Biochemist: Which surface of the target, a diguanylate cyclase from Desulfobacter postgatei, are we covering with this minibinder?

Structural biologist: Two helices and the adjoining loops, where acidic side chains lie beside small hydrophobic ones. The structures are computed, and so is every verdict on whether binding rises, falls or holds.

Biochemist: The target reads: MNQLDMMATRDVLTRVLTRKRFFELGEPLFNASGSELYVLMIDIDYLKKINDQYGHDVGDIVLKTVANVIKDVLPPDAIFGRMGGKDFSVMYTAQTHEVSMDIVSDILKTVAETRIPLKDGSAVSCTISIGIGRKYPEFNSLGSLLQEADITLCQAKESGRNTSIFRDR

The starting binder reads: MLKRLGPERVKRAAQKVIAQRILRNINSSDERLIRDLEEFRDYALTDAARKLLQRRIDKFRNGSPHARLYLRQVIANFLRRKFPKNE

Computed backbone of the complex, before any changes:
């Protein structure tokens, strides 16, 4: 294992945190936080269709653009990483549930409103789906809280995409 | 709009000046921040950026004290990211 591998904390394409670095930073925040802690699981709607229609180069542009839009909305203490090929995760604290839902709403709307210019002069657009998890006492690990957000993400996709789901407990 | 005849570099430079003013005064009165944000919005380079800024202005204007405090933090983070310090 060389130093370049050990220093890789950012996803090469999007420059958000790698999955491993997300957990390294997120575990201390999870342990230090109560019910003010939120996690998001974010999935780009129909990215496979974009790749099939426009090629993977365009899909990569979409990923980069969506990541930048999310960064523009997030508060300074947010932890933001790429969990898989089209999945992002976010972790932050919010003083009220209203503030947290405003963050989620701004992410959804700004992504949907963003035109993604291509080199040939055309543009694509896309939407995202968001699953929301809030820390409650029954979530004893960051992984379990992310699992809640993954469940609500699946529900967001099944309800029509371009939306978010939160389960109030 | 003919009054915006300069290049995109001119708009970005104007936003940089306004952003620095906002950051210096991030804890000033709500009315001052709203006016500065409206000026910053007017130099936005894309429709999506303008709409995001307008939503933030509207939420700030109509928000609770908690929402306004939070939005100041979000605005500061956004501006520092878009206009980082350099030499």
């Amino acid at each position: 294992m060389n130093q370049l591998d050990m220093m890789a904390t950012r996803d090469v394409l999007t420059r958000v945190l790698t999955r491993k670095r997300f957990f390294e930073l997120g575990e201390p925040l999870f342990n230090a936080s109560g019910s003010e802690l939120y996690v998001l699981m974010i999935d780009i709607d129909y990215l496979k269709k974009i790749n099939d229609q426009y090629g993977h180069d365009v899909g990569d542009i979409v990923l980069k653009t969506v990541a930048n839009v999310i960064k523009d909305v997030l508060p300074p203490d947010a932890i933001f990483g790429r969990m898989g090929g089209k999945d992002f995760s976010v972790m932050y604290t919010a003083q009220t549930h209203e503030v947290s839902m405003d963050i989620v709403s701004d992410i959804l709307k700004t992504v949907a409103e963003t035109r993604i210019p291509l080199k040939d002069g055309s543009a694509v657009s896309c939407t995202i789906s968001i699953g929301i998890g809030r820390k409650y006492p029954e979530f004893n690990s960051l992984g379990s809280l992310l699992q809640e957000a993954d469940i609500t993400l699946c529900q967001a996709k099944e309800s029509g995409r371009n939306t978010s789901i939160f389960r109030d407990r | 709009m003919l009054k915006r005849l300069g290049p995109e570099r001119v708009k970005r430079a104007a936003q940089k000046v306004i952003a620095q003013r906002i950051l210096r005064n991030i804890n000033s009165s709500d009315e001052r921040l709203i006016r500065d944000l409206e000026e910053f919005r007017d130099y936005a380079l894309t429709d999506a950026a303008r709409k995001l800024l307008q939503r933030r202005i509207d939420k700030f204007r109509n928000g609770s004290p908690h929402a306004r405090l939070y939005l100041r933090q979000v605005i500061a983070n956004f501006l520092r990211r878009k206009f980082p310090k350099n030499e």

Each trial edits the template, the best binder so far. Would Arg56Ser, in helix 3, bind better or worse?

Structural biologist: Worse, by prediction. It removes a positive charge, but neither design has a reliable placement on the target, so contacts cannot explain it.

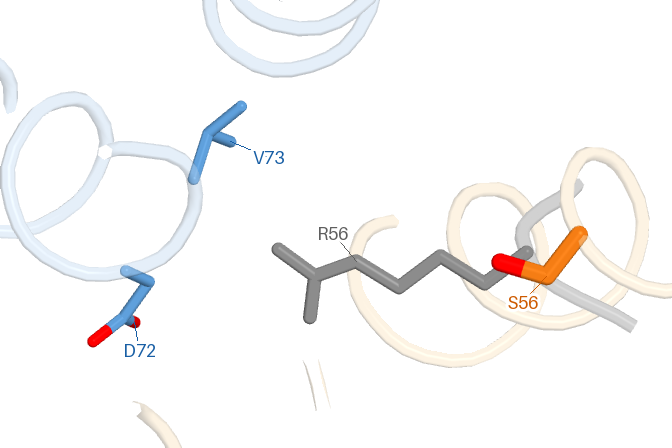
Binder edit Arg56Ser near target Asp72 and Val73, with the old side chain gray, the new one orange and target residues blue. Throughout, dashed lines are the polar contacts of just the one model drawn; the text counts only contacts that most of the models share.

Biochemist: Quick check on Ala48Arg+Lys82Glu: gain, loss or wash?

Structural biologist: A predicted loss. Helix 3 gains a charge and helix 4 has one reversed, but the docking remains uncertain.

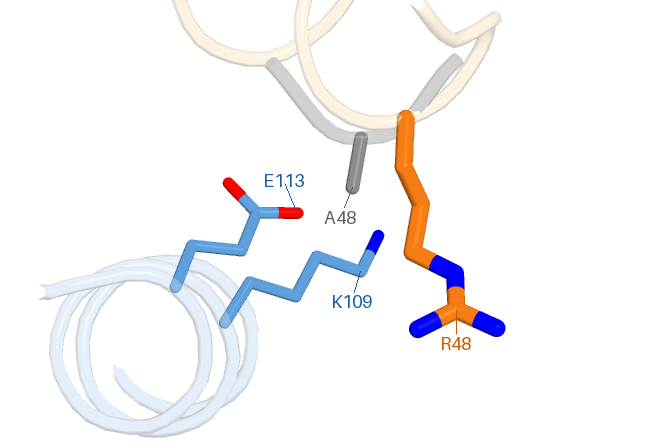
Ala48Arg near target Lys109 and Glu113, with the old binder overlaid on the new pose.

Biochemist: Which way, if any, does Lys51Tyr move binding?

Structural biologist: Downward, in the model. An aromatic ring replaces a charge on helix 3, again without a trustworthy pose to interpret.

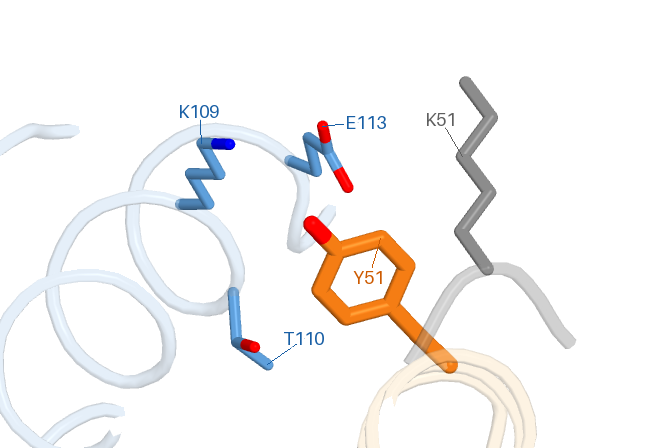
Lys51Tyr near target Lys109, Thr110 and Glu113.

Biochemist: Is Arg55Phe+Asn77Gln better or worse?

Structural biologist: It is predicted to be worse. Helix 3 loses a charge and an amide on helix 4 lengthens. With the binder still unplaced, I cannot blame either, and the starting design remains the template.

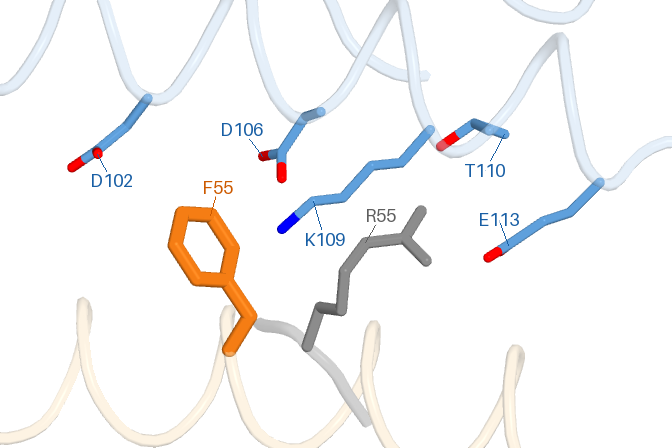
Arg55Phe near target Asp106, Thr110 and Glu113.

Biochemist: Leu69Glu, in helix 4: gain, loss or wash?

Structural biologist: A large predicted gain, making this the template. The binder now takes a definite pose, though Glu69 only grazes target Gln95. So little contact hardly explains the size of the effect; perhaps a polar side chain suits this partly exposed spot better than leucine.

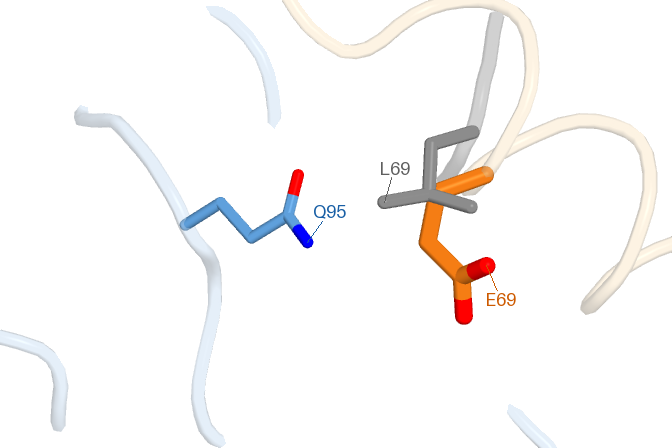
Leu69Glu beside target Gln95.

Biochemist: Where does Gln20Arg+Gln73Leu+Lys82His take binding?

Structural biologist: Upward, by prediction, and all three carry forward. Position 20, in helix 1, makes no lasting target contact either way. On helix 4, Leu73 brushes target Pro76, where glutamine brushed Pro75 too. His82 replaces lysine's salt bridge to target Asp72 with a hydrogen bond and packing. Binder Tyr70 also settles against target Pro75 and Val99, which may help, but no single edit can take the credit.

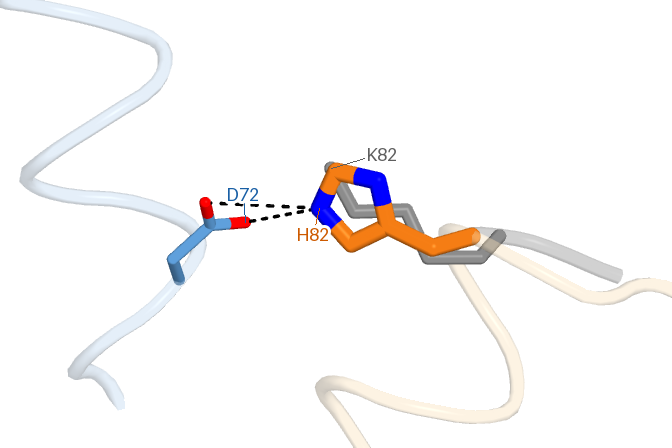
Lys82His beside target Asp72.

Biochemist: Does Lys59Met+Ala67Glu bind better or worse?

Structural biologist: Far worse in the prediction, with no dependable pose left. Lys59, on helix 3, had a salt bridge to target Asp106 and a hydrogen bond to the backbone of Asp102; methionine's side chain can offer neither. Ala67, on helix 4, lay just against target Glu98 and Val99, where a glutamate risks repulsion. Either edit could be responsible.

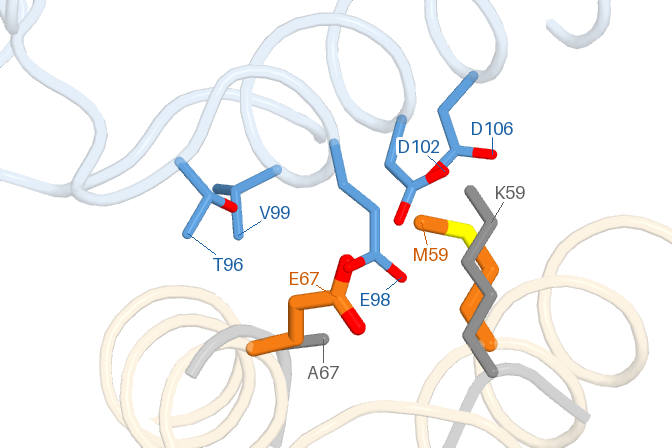
Lys59Met+Ala67Glu overlaid on the earlier pose, near target Glu98, Val99, Asp102 and Asp106.

Biochemist: Gain, loss or wash for Lys51Arg+Val74Phe+Asn77Val?

Structural biologist: A large predicted loss, even though Arg51 adds a salt bridge to target Glu113. On helix 4, Val74 nestled against target Val73 and Pro75, whereas phenylalanine only skims Asp72. Val77 still touches target Pro76 but loses asparagine's hydrogen bond to the backbone of Leu74. I suspect the poorer fit along this loop outweighs the new charge pair.

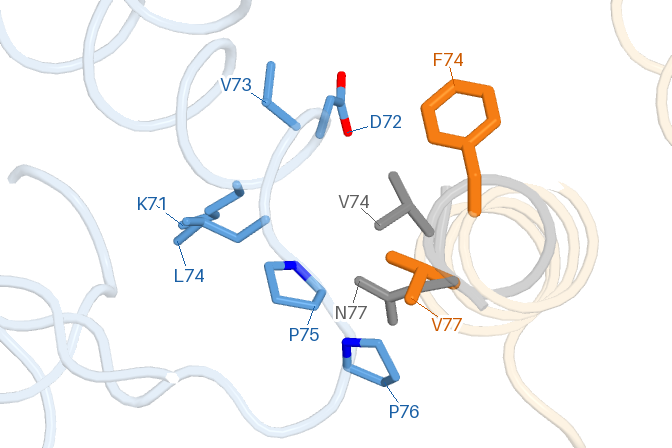
Asn77Val+Val74Phe against the target stretch from Lys71 to Pro76.

Biochemist: In what direction does Gly6Leu+Tyr70Arg move things?

Structural biologist: Sharply downward, as modelled, and the pose becomes uncertain. Tyr70, on helix 4, had rested on target Pro75, Val99 and Ile103. Gly6 had no stable target contact, but it sits in a loop, where replacing glycine can strain the backbone. This trial cannot separate the two.

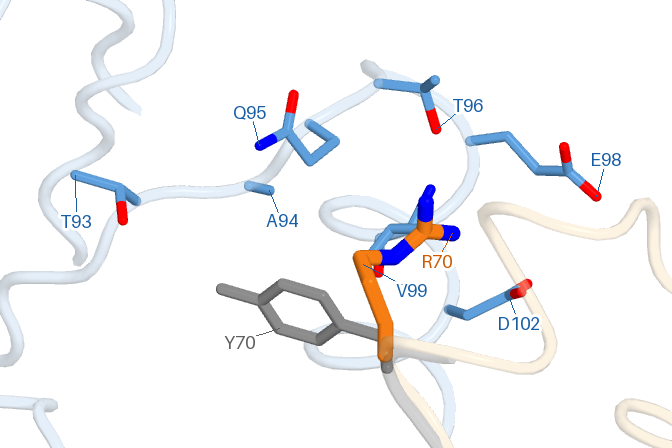
Tyr70Arg overlaid on the earlier pose, near target Gln95, Glu98, Val99 and Asp102.

Biochemist: And Phe60Leu+Tyr70Arg, better or worse?

Structural biologist: Better, by prediction, and it becomes the template. Position 60, in helix 3, has no persistent target contact as either residue. Arg70 gives up tyrosine's packing on target Pro75 and Val99 but lies against Asp102 and Ile103, hydrogen bonds to the backbone of Val73 and forms a salt bridge with Asp106. Binder Arg56 now pairs with both aspartates, while Lys59 lets go of Asp106.

So arginine can be accommodated here. The previous loss may have come from Gly6Leu, or Arg70 may need Leu60 alongside it.

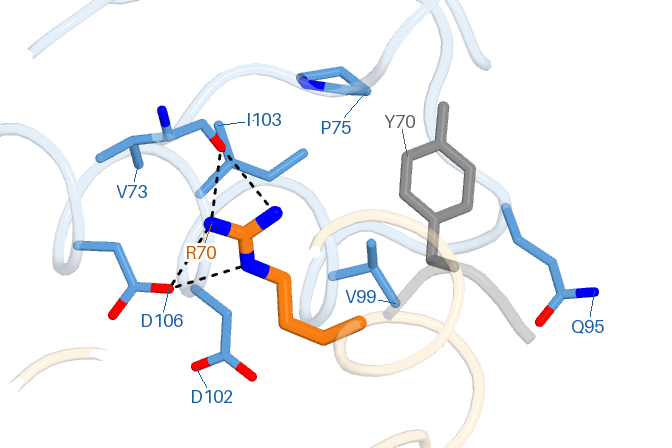
Tyr70Arg among target Val73, Asp102, Ile103 and Asp106.

Biochemist: Arg70Ser+Asn77Leu+Arg80Asn: gain, loss or wash?

Structural biologist: A heavy predicted loss, leaving no reliable pose. All three sit on helix 4. Besides Arg70's contacts, the template has Asn77 hydrogen bonding to the backbone of target Lys71, Asp72 and Leu74, and Arg80 to that of Pro76. Leucine's side chain cannot hydrogen bond, and the other two replacements are much shorter, so several anchors probably go together.

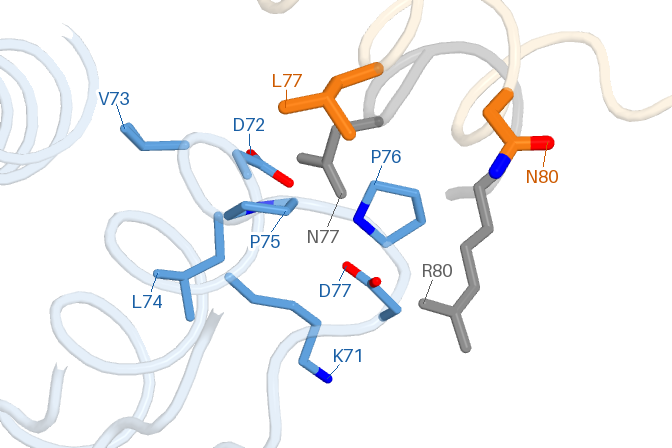
Asn77Leu+Arg80Asn beside the target stretch from Lys71 to Asp77.

Biochemist: Which way does Arg70Ile alone send binding?

Structural biologist: Steeply downward, in the model. Isoleucine packs against target Val99 and Asp102, but the Asp106 salt bridge and Val73 backbone bond are gone. Binder Lys59 also loses its bridge to target Asp102. This single edit suggests that hydrophobic packing cannot replace arginine's reach and charge in this template.

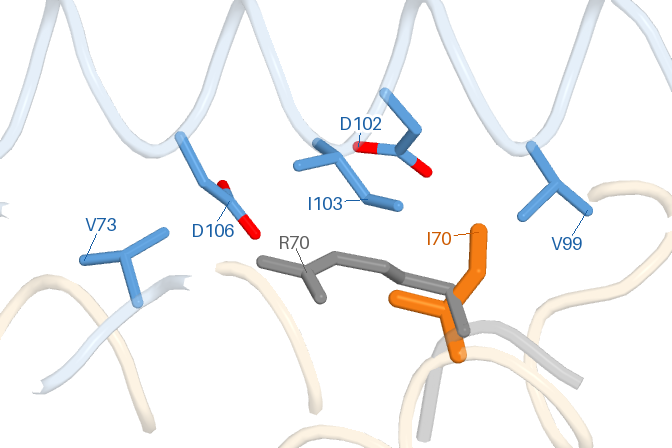
Arg70Ile among target Val73, Val99, Asp102, Ile103 and Asp106.

Biochemist: Would Arg70His+Asn77Ser be better or worse?

Structural biologist: Far worse, the prediction says. His70 keeps the packing on target Asp102 and Ile103, but offers Asp106 a hydrogen bond in place of a salt bridge and misses Val73. Ser77 retains the backbone bonds to target Lys71 and Leu74, losing the one to Asp72 and some loop packing. Both are polar but shorter, and polarity alone seems insufficient, though their effects are entangled.

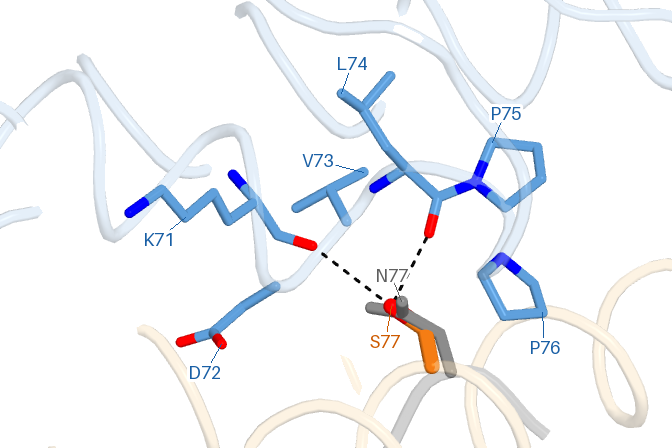
Asn77Ser beside target Lys71, Asp72, Leu74 and Pro76.

Biochemist: Is Lys51Asn a gain, a loss or a wash?

Structural biologist: A predicted wash, so the template keeps lysine. Both side chains lean on target Glu113 without a salt bridge, which may be why the charge is dispensable here.

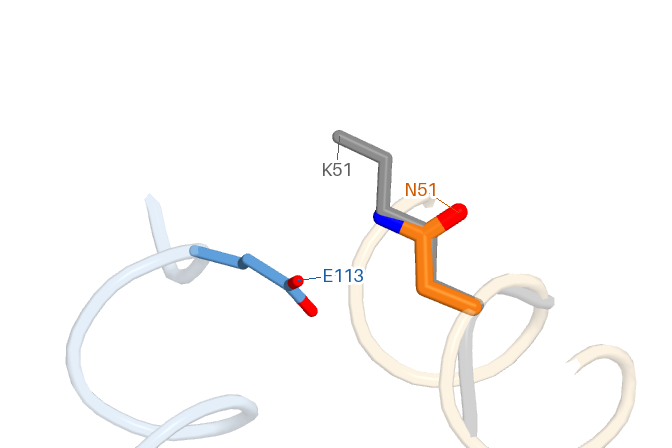
Lys51Asn beside target Glu113.

Biochemist: In what direction, if any, does His66Phe+Arg80Tyr move binding?

Structural biologist: Strongly downward, by prediction, and the binder shifts. His66, in the loop before helix 4, lay against target Thr96, Glu98 and Val99; phenylalanine meets only Gln95. Tyr80 loses arginine's hold on target Pro76, and binder Arg56 loses both aspartate salt bridges. The two edits together appear to unseat the interface.

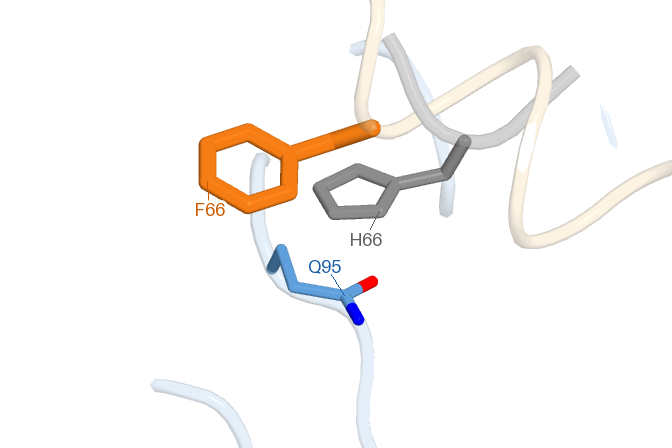
His66Phe near target Gln95, with the old binder overlaid on the new pose.

Biochemist: Which design is best overall?

Structural biologist: The one carrying Gln20Arg+Phe60Leu+Leu69Glu+Tyr70Arg+Gln73Leu+Lys82His. It is predicted to bind far better than the start, with a confidently modelled interface.

Its sequence is: MLKRLGPERVKRAAQKVIARRILRNINSSDERLIRDLEEFRDYALTDAARKLLQRRIDKLRNGSPHARERLRLVIANFLRRHFPKNE

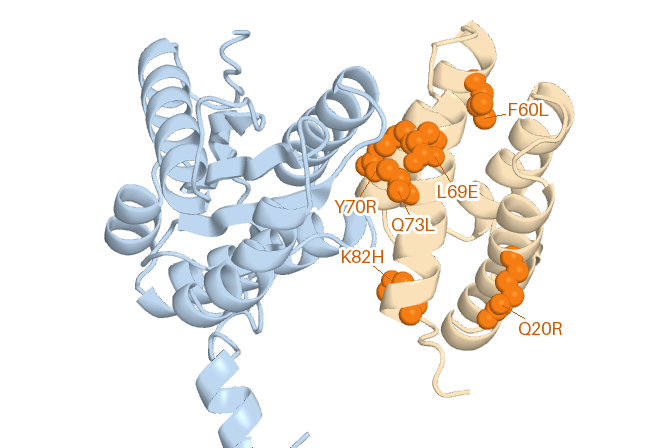
The final complex, with the target pale blue, the binder pale orange and side chains that differ from the start as orange spheres.

Biochemist: So what does this target want from a binder?

Structural biologist: The predictions favor long, positive side chains facing its acidic helix. Binder Arg55 pairs with target Asp106 and Glu113, Arg56 with Asp102 and Asp106, and Lys59 with Asp102. Arg70 is the best supported, linking target Asp106 to the backbone of Val73.

Along the target's Lys71 to Pro76 stretch, they favor backbone hydrogen bonds from binder Asn77 and Arg80, a salt bridge from Arg81 to target Asp72, and modest hydrophobic groups, binder Leu73 and Ala76, against the prolines. Near target Gln95 and Val99, they favor Glu69 over leucine, with His66 packed nearby. Binder position 51 tolerates lysine or asparagine.

Avoid shortening Arg70 or stripping positive charge from the helix 3 cluster. Be wary too of replacing Asn77, putting an acid at binder position 67, or adding bulky aromatics at 66, 74 or 80, though those predicted losses all come from combined edits.